Student: Which surface of this Halobacteria nucleotide pyrophosphohydrolase does the antibody Fv cover?

Target: MDEQDRVAAFVAEHGLETDLAYRVLDLESEVGEVAKEVATSTDYGEDPDATAIATDEVGDALFALLALADAADIDADAALDESLAKYESRIESSGDAGSGQQRPGRRRRIRM

Starting Fv: VH: QVQLVQSGAEVKKPGASVKVSCKASGYNFTSGLMHWVRQAPGQGLEWVGWIIPKKGRAFYAQKFRGRVTMTRDTSISTAYMELSRLRSDDTAVYYCARYLMRGGRLEGHYWGRGTLVTVSS VL: QAVLTQPPSVSGAPGQRVTISCTGSSSNDGDLGGFHWYQQLPGTAPKLLIYGNDVRLSGVPDRFSGSKSGTSASLAITGLQAEDEADYYCQSEDIRTIGSVFGGGTQLTVL

The predicted pose of the binder on its target:
């Protein structure tokens, strides 16, 4: 993924390498900032139609995830492909039995 | 203390390839990036690309894509730049260079002495 | 294609002030780490003078200064001296590729 490579180059150029554990904590922190934005923009659920998420908060979370993937030697593109194949398999199983009931004895369609 | 020692001058014919080496010492070779920059006689500086020695991934300036390959051997702290299908306008001094960065701050900036590559028939 | 544009030459008399401009595009406007400035004396490798727009390296006289405005950077030299006669290059990163690019260089002549 070109974007993961861009993040890796940025980290290396600026000497921002760190432990994998801190990459996980950075990701959690950035996702928390996105969640906080939803809470504050909707006045903690009082105005759900006012939901707003800043582009830079999404960018920060994406950077943190790609930096984590790179530190873990995971190809983020291949990881996404694996997940999409898994989700497609669940959708196909749901479709061949009708209503999508899941175990135990039920299938459900996966909502995107 | 940081040193970047480059291989010696080379003379090549058009259509050949050249591989320039840059041996690093005095720092953790797998930290950061290694840049390659060239300068033709009487001309300006031209960025060729960089490599992340830890991962072996390289990024090339658009002008050189398809003709340049940057690699490294971490066991001997050495970076390489190979340029293929040489033409006379590839005659230049080729430098390896490195910024030593920590936490976004510049700690040092080092250049090799350069490797003259001459392409002539 | 990313380009940094510099005037091919500038000149000044001893004691005067000169400036050298460096103009990028939206993709190499110095936002990623800033603009850097190099001096190259004849027959020598380049020497970094200014890092990150305005940070002067140790040993560089304080009559050298850098600044940035938008996609443009400027190197100013005050109290011009004969030893300042050299080629000067700016450098920045390309936002799109996280690659690097040099300006075409400026030949400074001290009259």
């Amino acid at each position: 993924m070109d974007e993961q490579d861009r993040v890796a180059a940025f980290v290396a150029e600026h000497g921002l390498e760190t432990d994998l554990a801190y990459r996980v904590l950075d990701l959690e922190s950035e996702v928390g900032e996105v969640a906080k934005e939803v809470a504050t923009s909707t006045d903690y659920g009082e105005d759900p139609d006012a939901t707003a998420i800043a582009t830079d908060e999404v960018g920060d979370a994406l950077f943190a995830l790609l930096a984590l993937a790179d530190a873990a030697d995971i190809d983020a593109d291949a990881a996404l492909d694996e997940s999409l194949a898994k989700y497609e398999s669940r959708i196909e199983s749901s479709g061949d039995a009708g209503s999508g009931q899941q175990r135990p004895g039920r299938r459900r369609r996966i909502r995107m | 203390q940081v040193q970047l020692v480059q291989s010696g001058a080379e003379v090549k014919k058009p259509g050949a390839s050249v591989k320039v080496s840059c041996k690093a010492s005095g720092y953790n070779f797998t930290s950061g990036l290694m840049h390659w920059v060239r300068q033709a006689p009487g001309q300006g500086l031209e960025w060729v690309g960089w490599i992340i020695p830890k991962k072996g991934r390289a990024f090339y300036a658009q002008k050189f894509r398809g003709r340049v390959t940057m690699t490294r051997d971490t066991s001997i702290s050495t970076a390489y730049m190979e340029l293929s299908r040489l033409r006379s306008d590839d005659t230049a001094v080729y430098y390896c260079a490195r910024y030593l960065m920590r936490g976004g701050r510049l700690e040092g900036h080092y250049w090799g002495r350069g490797t003259l590559v001459t392409v002539s028939s | 294609q990313a380009v940094l544009t510099q005037p091919p030459s500038v000149s000044g008399a001893p004691g005067q002030r000169v400036t050298i401009s460096c103009t990028g595009s939206s993709s190499n406007d110095g936002d990623l780490g800033g603009f850097h400035w190099y001096q190259q004396l004849p027959g020598t490798a380049p020497k970094l003078l200014i890092y990150g727009n305005d940070v002067r390296l140790s040993g560089v006289p304080d009559r050298f200064s850098g600044s940035k405005s938008g996609t443009s950077a400027s190197l100013a030299i005050t109290g011009l001296q004969a030893e300042d006669e050299a080629d000067y290059y700016c450098q920045s990163e390309d936002i799109r590729t996280i690659g690097s690019v040099f300006g075409g260089g400026t030949q400074l002549t001290v009259l």

Tutor: Mainly the helix around Asp5 to His14, the following loop, and nearby Asp70 and Asp73. Numbering is sequential along each chain; antibody residues carry VH or VL, and target residues go unprefixed. All structures and binding effects here are computed, not measured in a laboratory. Each step is compared with the reference, the best design so far.

Student: The VH Gly32 backbone hydrogen-bonds to Glu17, and VH Trp50 rests against Ala9 and Glu13. Tighter or looser binding after VH G32R/W50V?

Tutor: Looser, the prediction says, with no reliable placement of the antibody. Valine may cover the helix poorly, but either substitution could be responsible.

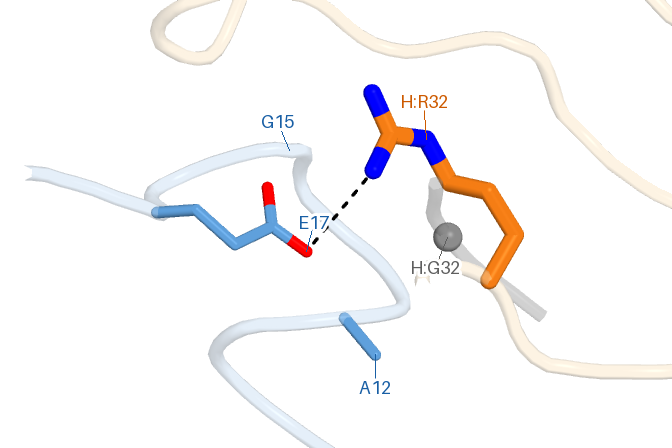
VH G32R near Ala12, Gly15 and Glu17, with the old side chain gray, the new orange and target residues blue. The close-ups each come from a single predicted structure, whose polar contacts are dashed; only those that persist from model to model count as bonds in the text.

Student: VH Gly103 hydrogen-bonds to Gly15, backbone to backbone, and VL Glu93 sits near the similarly charged Glu13. Would VH G103N/VL E93Y bind less well than the reference?

Tutor: Yes, far less well in the model, and its pose is uncertain. Lost glycine flexibility or tyrosine's bulk might explain that.

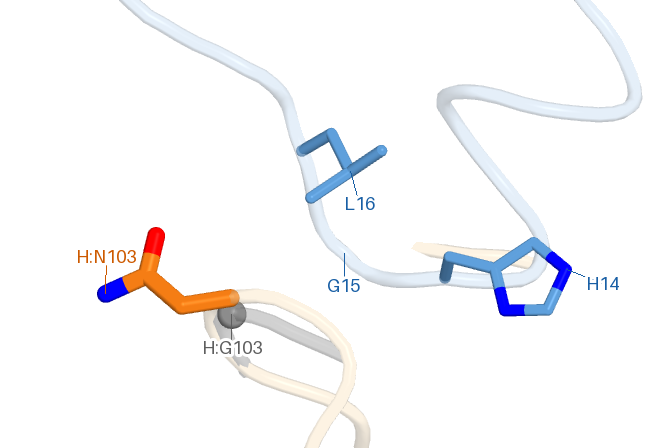
VH G103N beside His14, Gly15 and Leu16.

Student: VH Leu33 touches Ala12 and Glu13, while VH Arg57 forms salt bridges with Asp5 and Asp70. Any benefit from VH L33F/R57Y?

Tutor: None, it's a large predicted liability. No dependable complex emerges; perhaps phenylalanine crowds the helix, and tyrosine cannot replace arginine's charge.

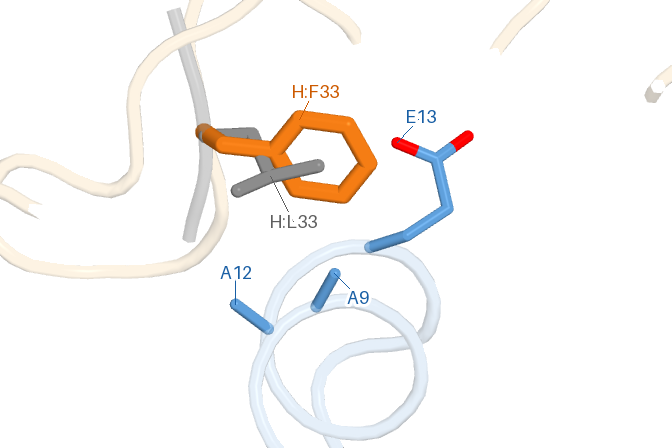
VH L33F overlaid on the earlier pose, near Ala9, Ala12 and Glu13.

Student: The VL Arg96 backbone bonds to Arg6. Tighter or looser if it changes along with that leucine, in VH L33F/VL R96L?

Tutor: Much looser, as modelled, with contacts unresolved. The recurring phenylalanine looks suspect, though it isn't tested alone.

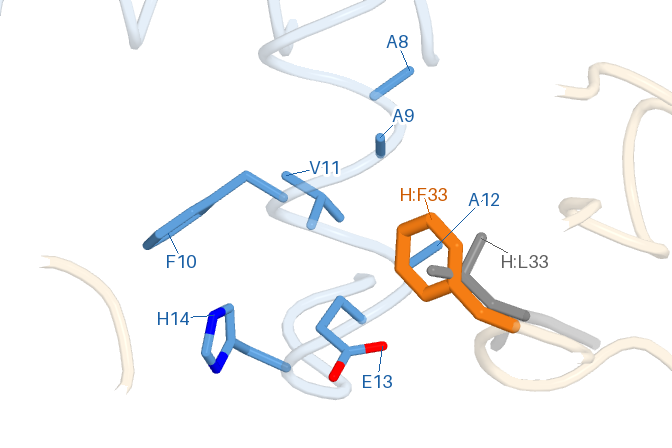
VH L33F overlaid on the earlier pose, along Ala8 to His14.

Student: Would VH G32L/R57K, altering the partners of Glu17 and of Asp5 and Asp70, weaken binding?

Tutor: No, predicted binding is similar, so the reference stays. VH Leu32 grazes Ala12 and Gly15, and VH Lys57 retains Asp5. New salt bridges, VH Lys54 to Glu17 and VH Lys55 to Asp70, may compensate for the lost bonds.

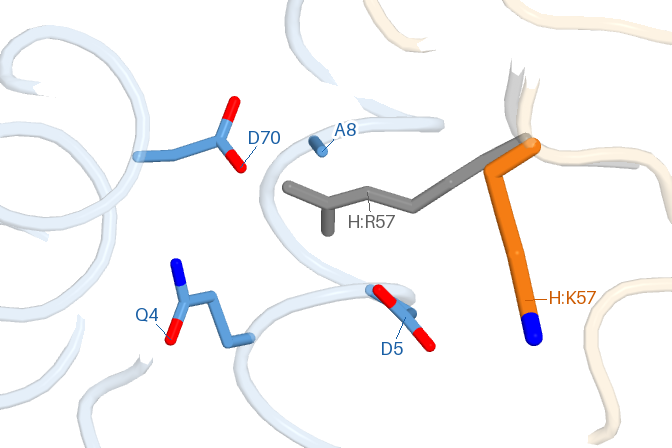
VH R57K with Gln4, Asp5, Ala8 and Asp70.

Student: VH Phe59 lies against Asp5 and Ala9, and VH Leu33 against Ala12 and Glu13. Does VH L33I/F59W help?

Tutor: No predicted benefit, no harm. Isoleucine keeps leucine's contacts, probably because their sizes match. Tryptophan touches only Asp5, and VH Ile52 loses Ala8, but VH Lys55 gains a salt bridge to Asp70.

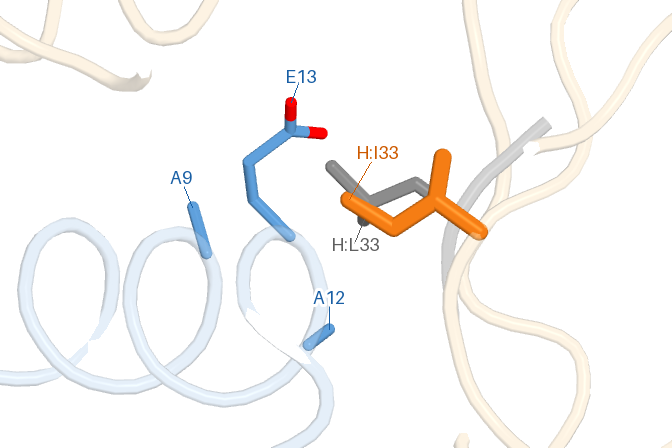
VH L33I beside Ala9, Ala12 and Glu13.

Student: VH Met101 contacts Glu13 and His14, and the VL Ile95 backbone bonds to Arg6. Tighter or looser after VH M101K/VL I95L?

Tutor: Tighter by prediction, making this the new reference. VH Lys101 both touches and hydrogen-bonds to His14, while VL Leu95 keeps the Arg6 bond. A polar residue may suit His14 better than methionine, although the leucine could also contribute.

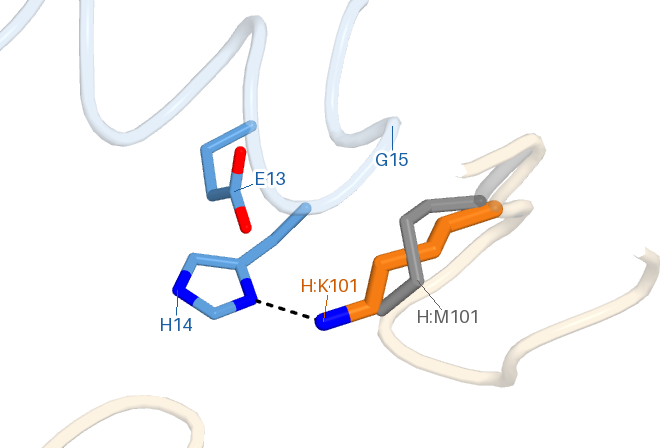
VH M101K with Glu13, His14 and Gly15.

Student: VH His35 brushes Glu13, and VL Leu32 leans on Phe10. Would VH H35N/VL L32V bind less well?

Tutor: No, about as well in the model. Neither smaller residue keeps a consistent contact, suggesting those interactions contribute little.

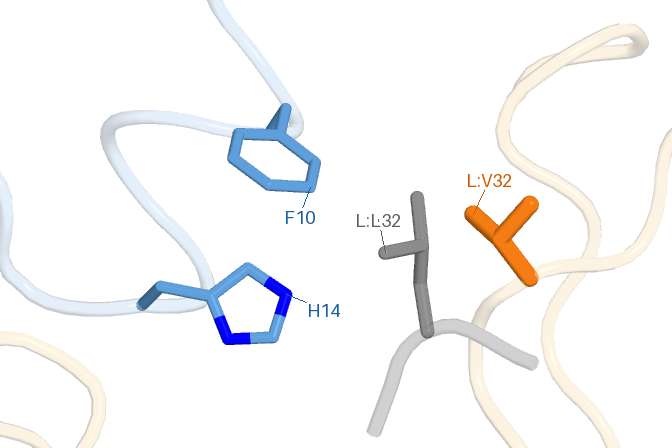
VL L32V near Phe10 and His14.

Student: In this reference, VH Arg57 pairs with Asp5, and VL Gly33 just reaches His14. Any gain from VH R57W/VL G33N?

Tutor: None; expected binding drops sharply, leaving no trustworthy pose. Removing a positive charge beside the aspartates is a plausible cause.

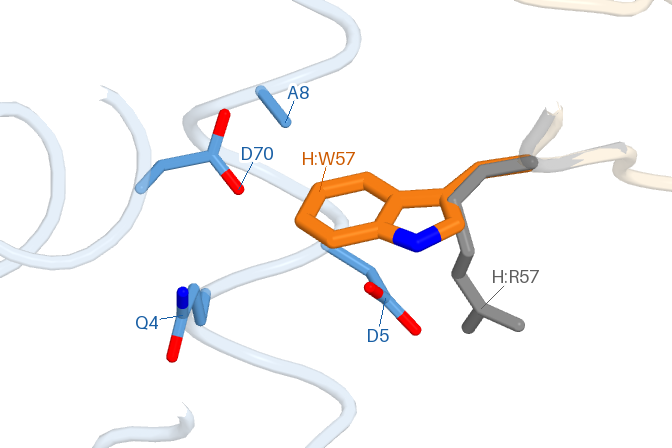
VH R57W overlaid on the earlier pose, near Gln4, Asp5, Ala8 and Asp70.

Student: VH Gly104 shares a backbone hydrogen bond with His14, which VL Gly33 skims. Tighter or looser with VH G104A/VL G33T?

Tutor: Looser, as computed. Neither replacement holds a contact, and the bond from VH Gly103 to Gly15 also disappears. This loop may need glycine to approach so closely.

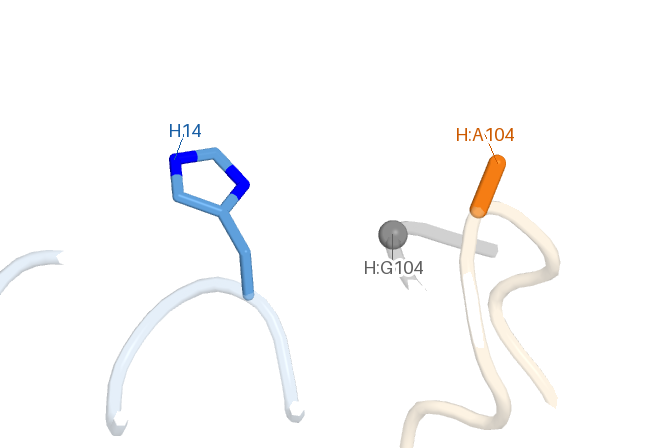
VH G104A near His14.

Student: VH Ile52 covers Ala8 and Ala12, and VL Glu93 still faces Glu13. Would VH I52V/VL E93R bind less well?

Tutor: Yes, that's the prediction, even though VL Arg93 forms a salt bridge with Glu13. Valine keeps only Ala12, and VH Gly32 loses its Glu17 bond. Arginine's bulk or valine's smaller surface may outweigh the charge pairing.

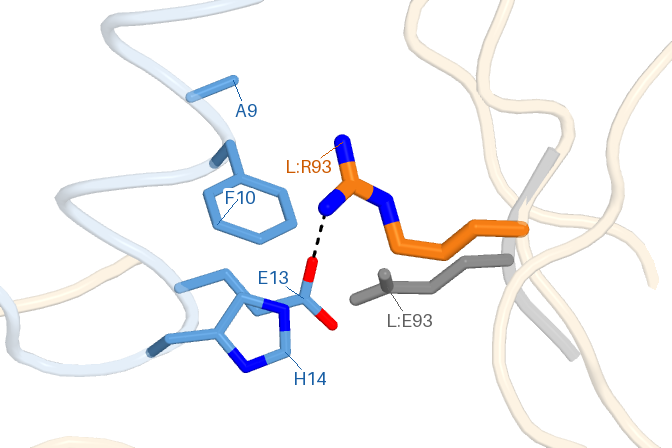
VL E93R with Ala9, Phe10, Glu13 and His14.

Student: Any benefit from VH L33I/VL E93Y, changing two neighbours of Glu13?

Tutor: None, it's a severe predicted setback, without a settled pose. Since the isoleucine is tolerated in another pairing, suspicion falls on tyrosine.

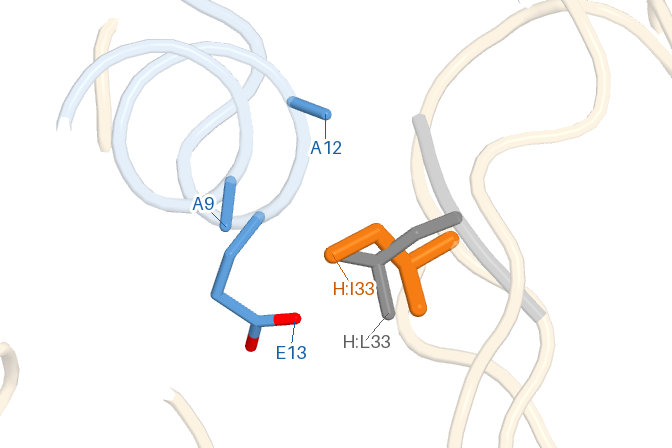
VH L33I near Ala9, Ala12 and Glu13.

Student: VH Lys101 bonds to His14, and VL Leu95 to Arg6. Tighter or looser after VH K101E/VL L95F?

Tutor: Neither, really, in the model. Both bonds persist, phenylalanine meets Ala9, Phe10 and Glu13, and VH His35 hydrogen-bonds to Glu13. Those gains may offset repulsion between VH Glu101 and Glu13.

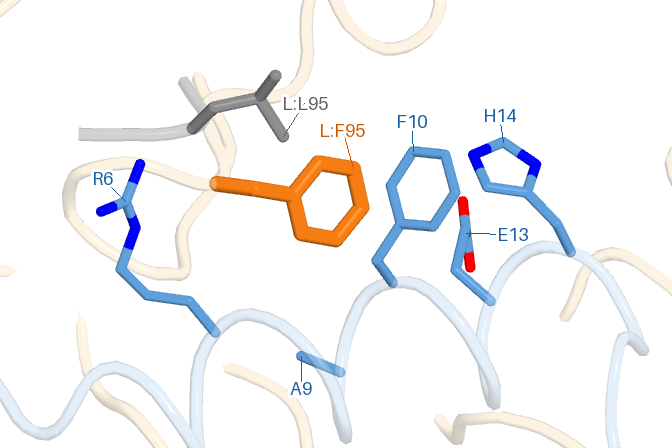
VL L95F with Arg6, Ala9, Phe10, Glu13 and His14.

Student: VH Leu100 has no lasting target contact, unlike VH Lys101 at His14. Would VH L100Q/K101S bind less well?

Tutor: No, computed binding is about level. Serine touches His14 without the hydrogen bond, so that bond seems dispensable. VH Ile52 also loses Ala12, and VH Lys55 its bond to the Asp70 backbone.

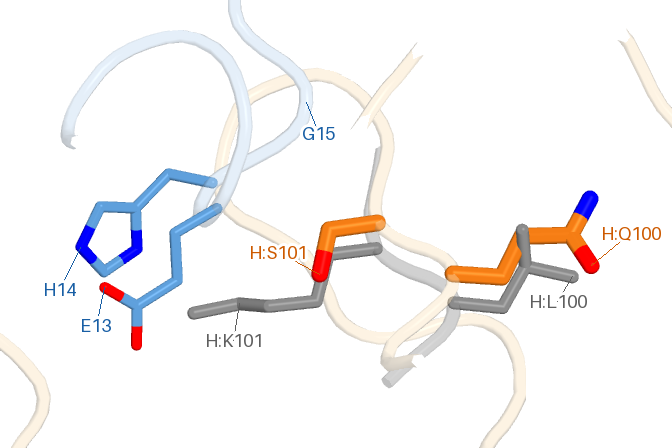
VH L100Q/K101S near Glu13, His14 and Gly15.

Student: VH Gly32 still bonds to Glu17, and VH Arg57 to Asp5. Any advantage in VH G32R/R57Y?

Tutor: None. Predicted binding is far weaker and the arrangement unclear. Again an aromatic ring displaces the charge facing Asp5, though VH Arg32 may hurt too.

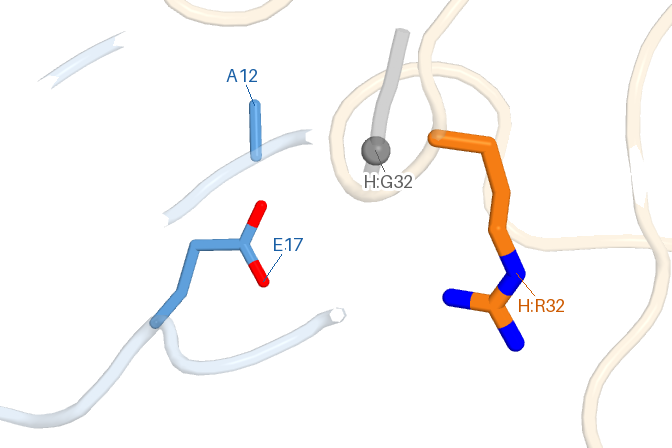
VH G32R overlaid on the earlier pose, near Ala12 and Glu17.

Student: VH Ile52 sits on Ala8 and Ala12, while VH Ala58 makes no regular contact. Tighter or looser after VH I52L/A58T?

Tutor: Much tighter by prediction, so this becomes the reference. Leucine touches only Ala12, and threonine has no stable target partner. VH Leu33 gains Ala9, VH Trp50 gains Met1, and VH His35 hydrogen-bonds to Glu13. Meanwhile VH Gly32 releases Glu17, and VH Phe59 and VL Ile98 leave Asp5. The antibody may settle differently on the helix, but these contacts don't explain so large a gain.

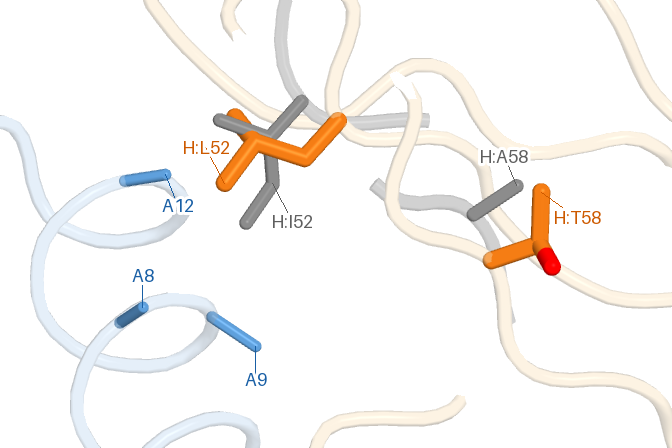
VH I52L/A58T with Ala8, Ala9 and Ala12.

Student: VH Leu52 now meets Ala12, and VH Lys55 forms salt bridges with Asp70 and Asp73. Would VH L52R/K55H bind less well?

Tutor: Yes, far less well as modelled, with no credible pose. Arginine probably fits the small nonpolar patch badly, and mostly neutral histidine would serve the aspartates poorly.

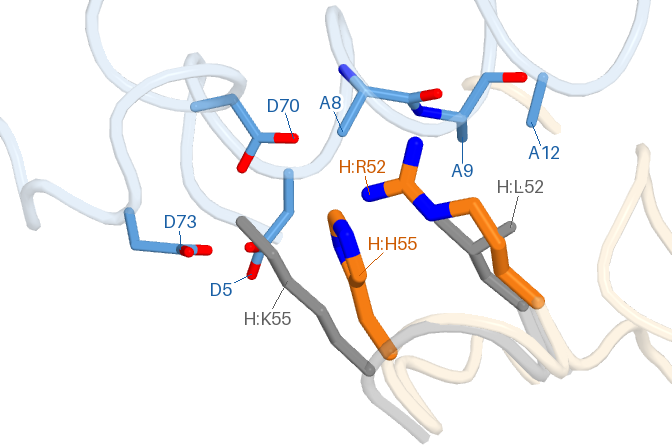
VH L52R/K55H overlaid on the earlier pose, near Asp5, Ala8, Ala9, Ala12, Asp70 and Asp73.

Student: Which design comes out best overall?

Tutor: The one carrying VH I52L/A58T/M101K and VL I95L. It is predicted to bind far better than the start, with moderate confidence in its interface.

Final Fv: VH: QVQLVQSGAEVKKPGASVKVSCKASGYNFTSGLMHWVRQAPGQGLEWVGWILPKKGRTFYAQKFRGRVTMTRDTSISTAYMELSRLRSDDTAVYYCARYLKRGGRLEGHYWGRGTLVTVSS VL: QAVLTQPPSVSGAPGQRVTISCTGSSSNDGDLGGFHWYQQLPGTAPKLLIYGNDVRLSGVPDRFSGSKSGTSASLAITGLQAEDEADYYCQSEDLRTIGSVFGGGTQLTVL

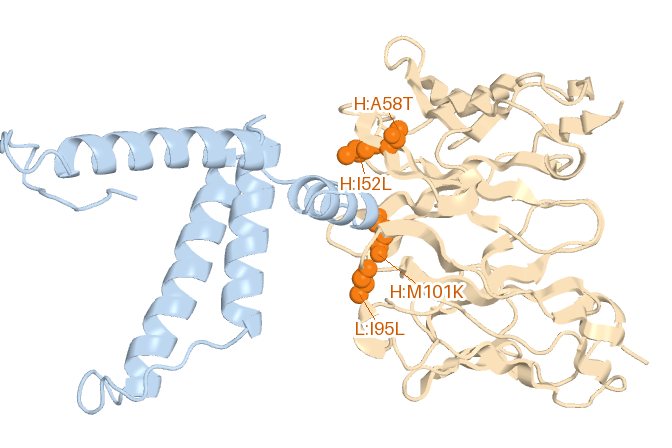
The final complex, with the target pale blue, the binder pale orange and side chains differing from the start as orange spheres.

Student: So what does this target want from a binder?

Tutor: The predictions favor nonpolar cover along the helix, with medium aliphatic side chains like VH Leu33 and VH Leu52 over Ala12, supported by VH Trp50 and VL Ile98. They favor positive charges at VH 55 and 57 for Asp5, Asp70 and Asp73, and glycines at VH 103 and 104 for backbone bonds to Gly15 and His14. VH 101 accepts several polar residues beside His14, and VL 95 keeps its backbone bond to Arg6 with several nonpolar ones. Keep VH Thr58 alongside VH Leu52, since their effects aren't separated.

Avoid aromatics at VH 33 and 57, arginine at VH 32 and 52, and tyrosine or arginine at VL 93, however tempting it is to remove the like charge near Glu13. Each warning is an inference from paired substitutions.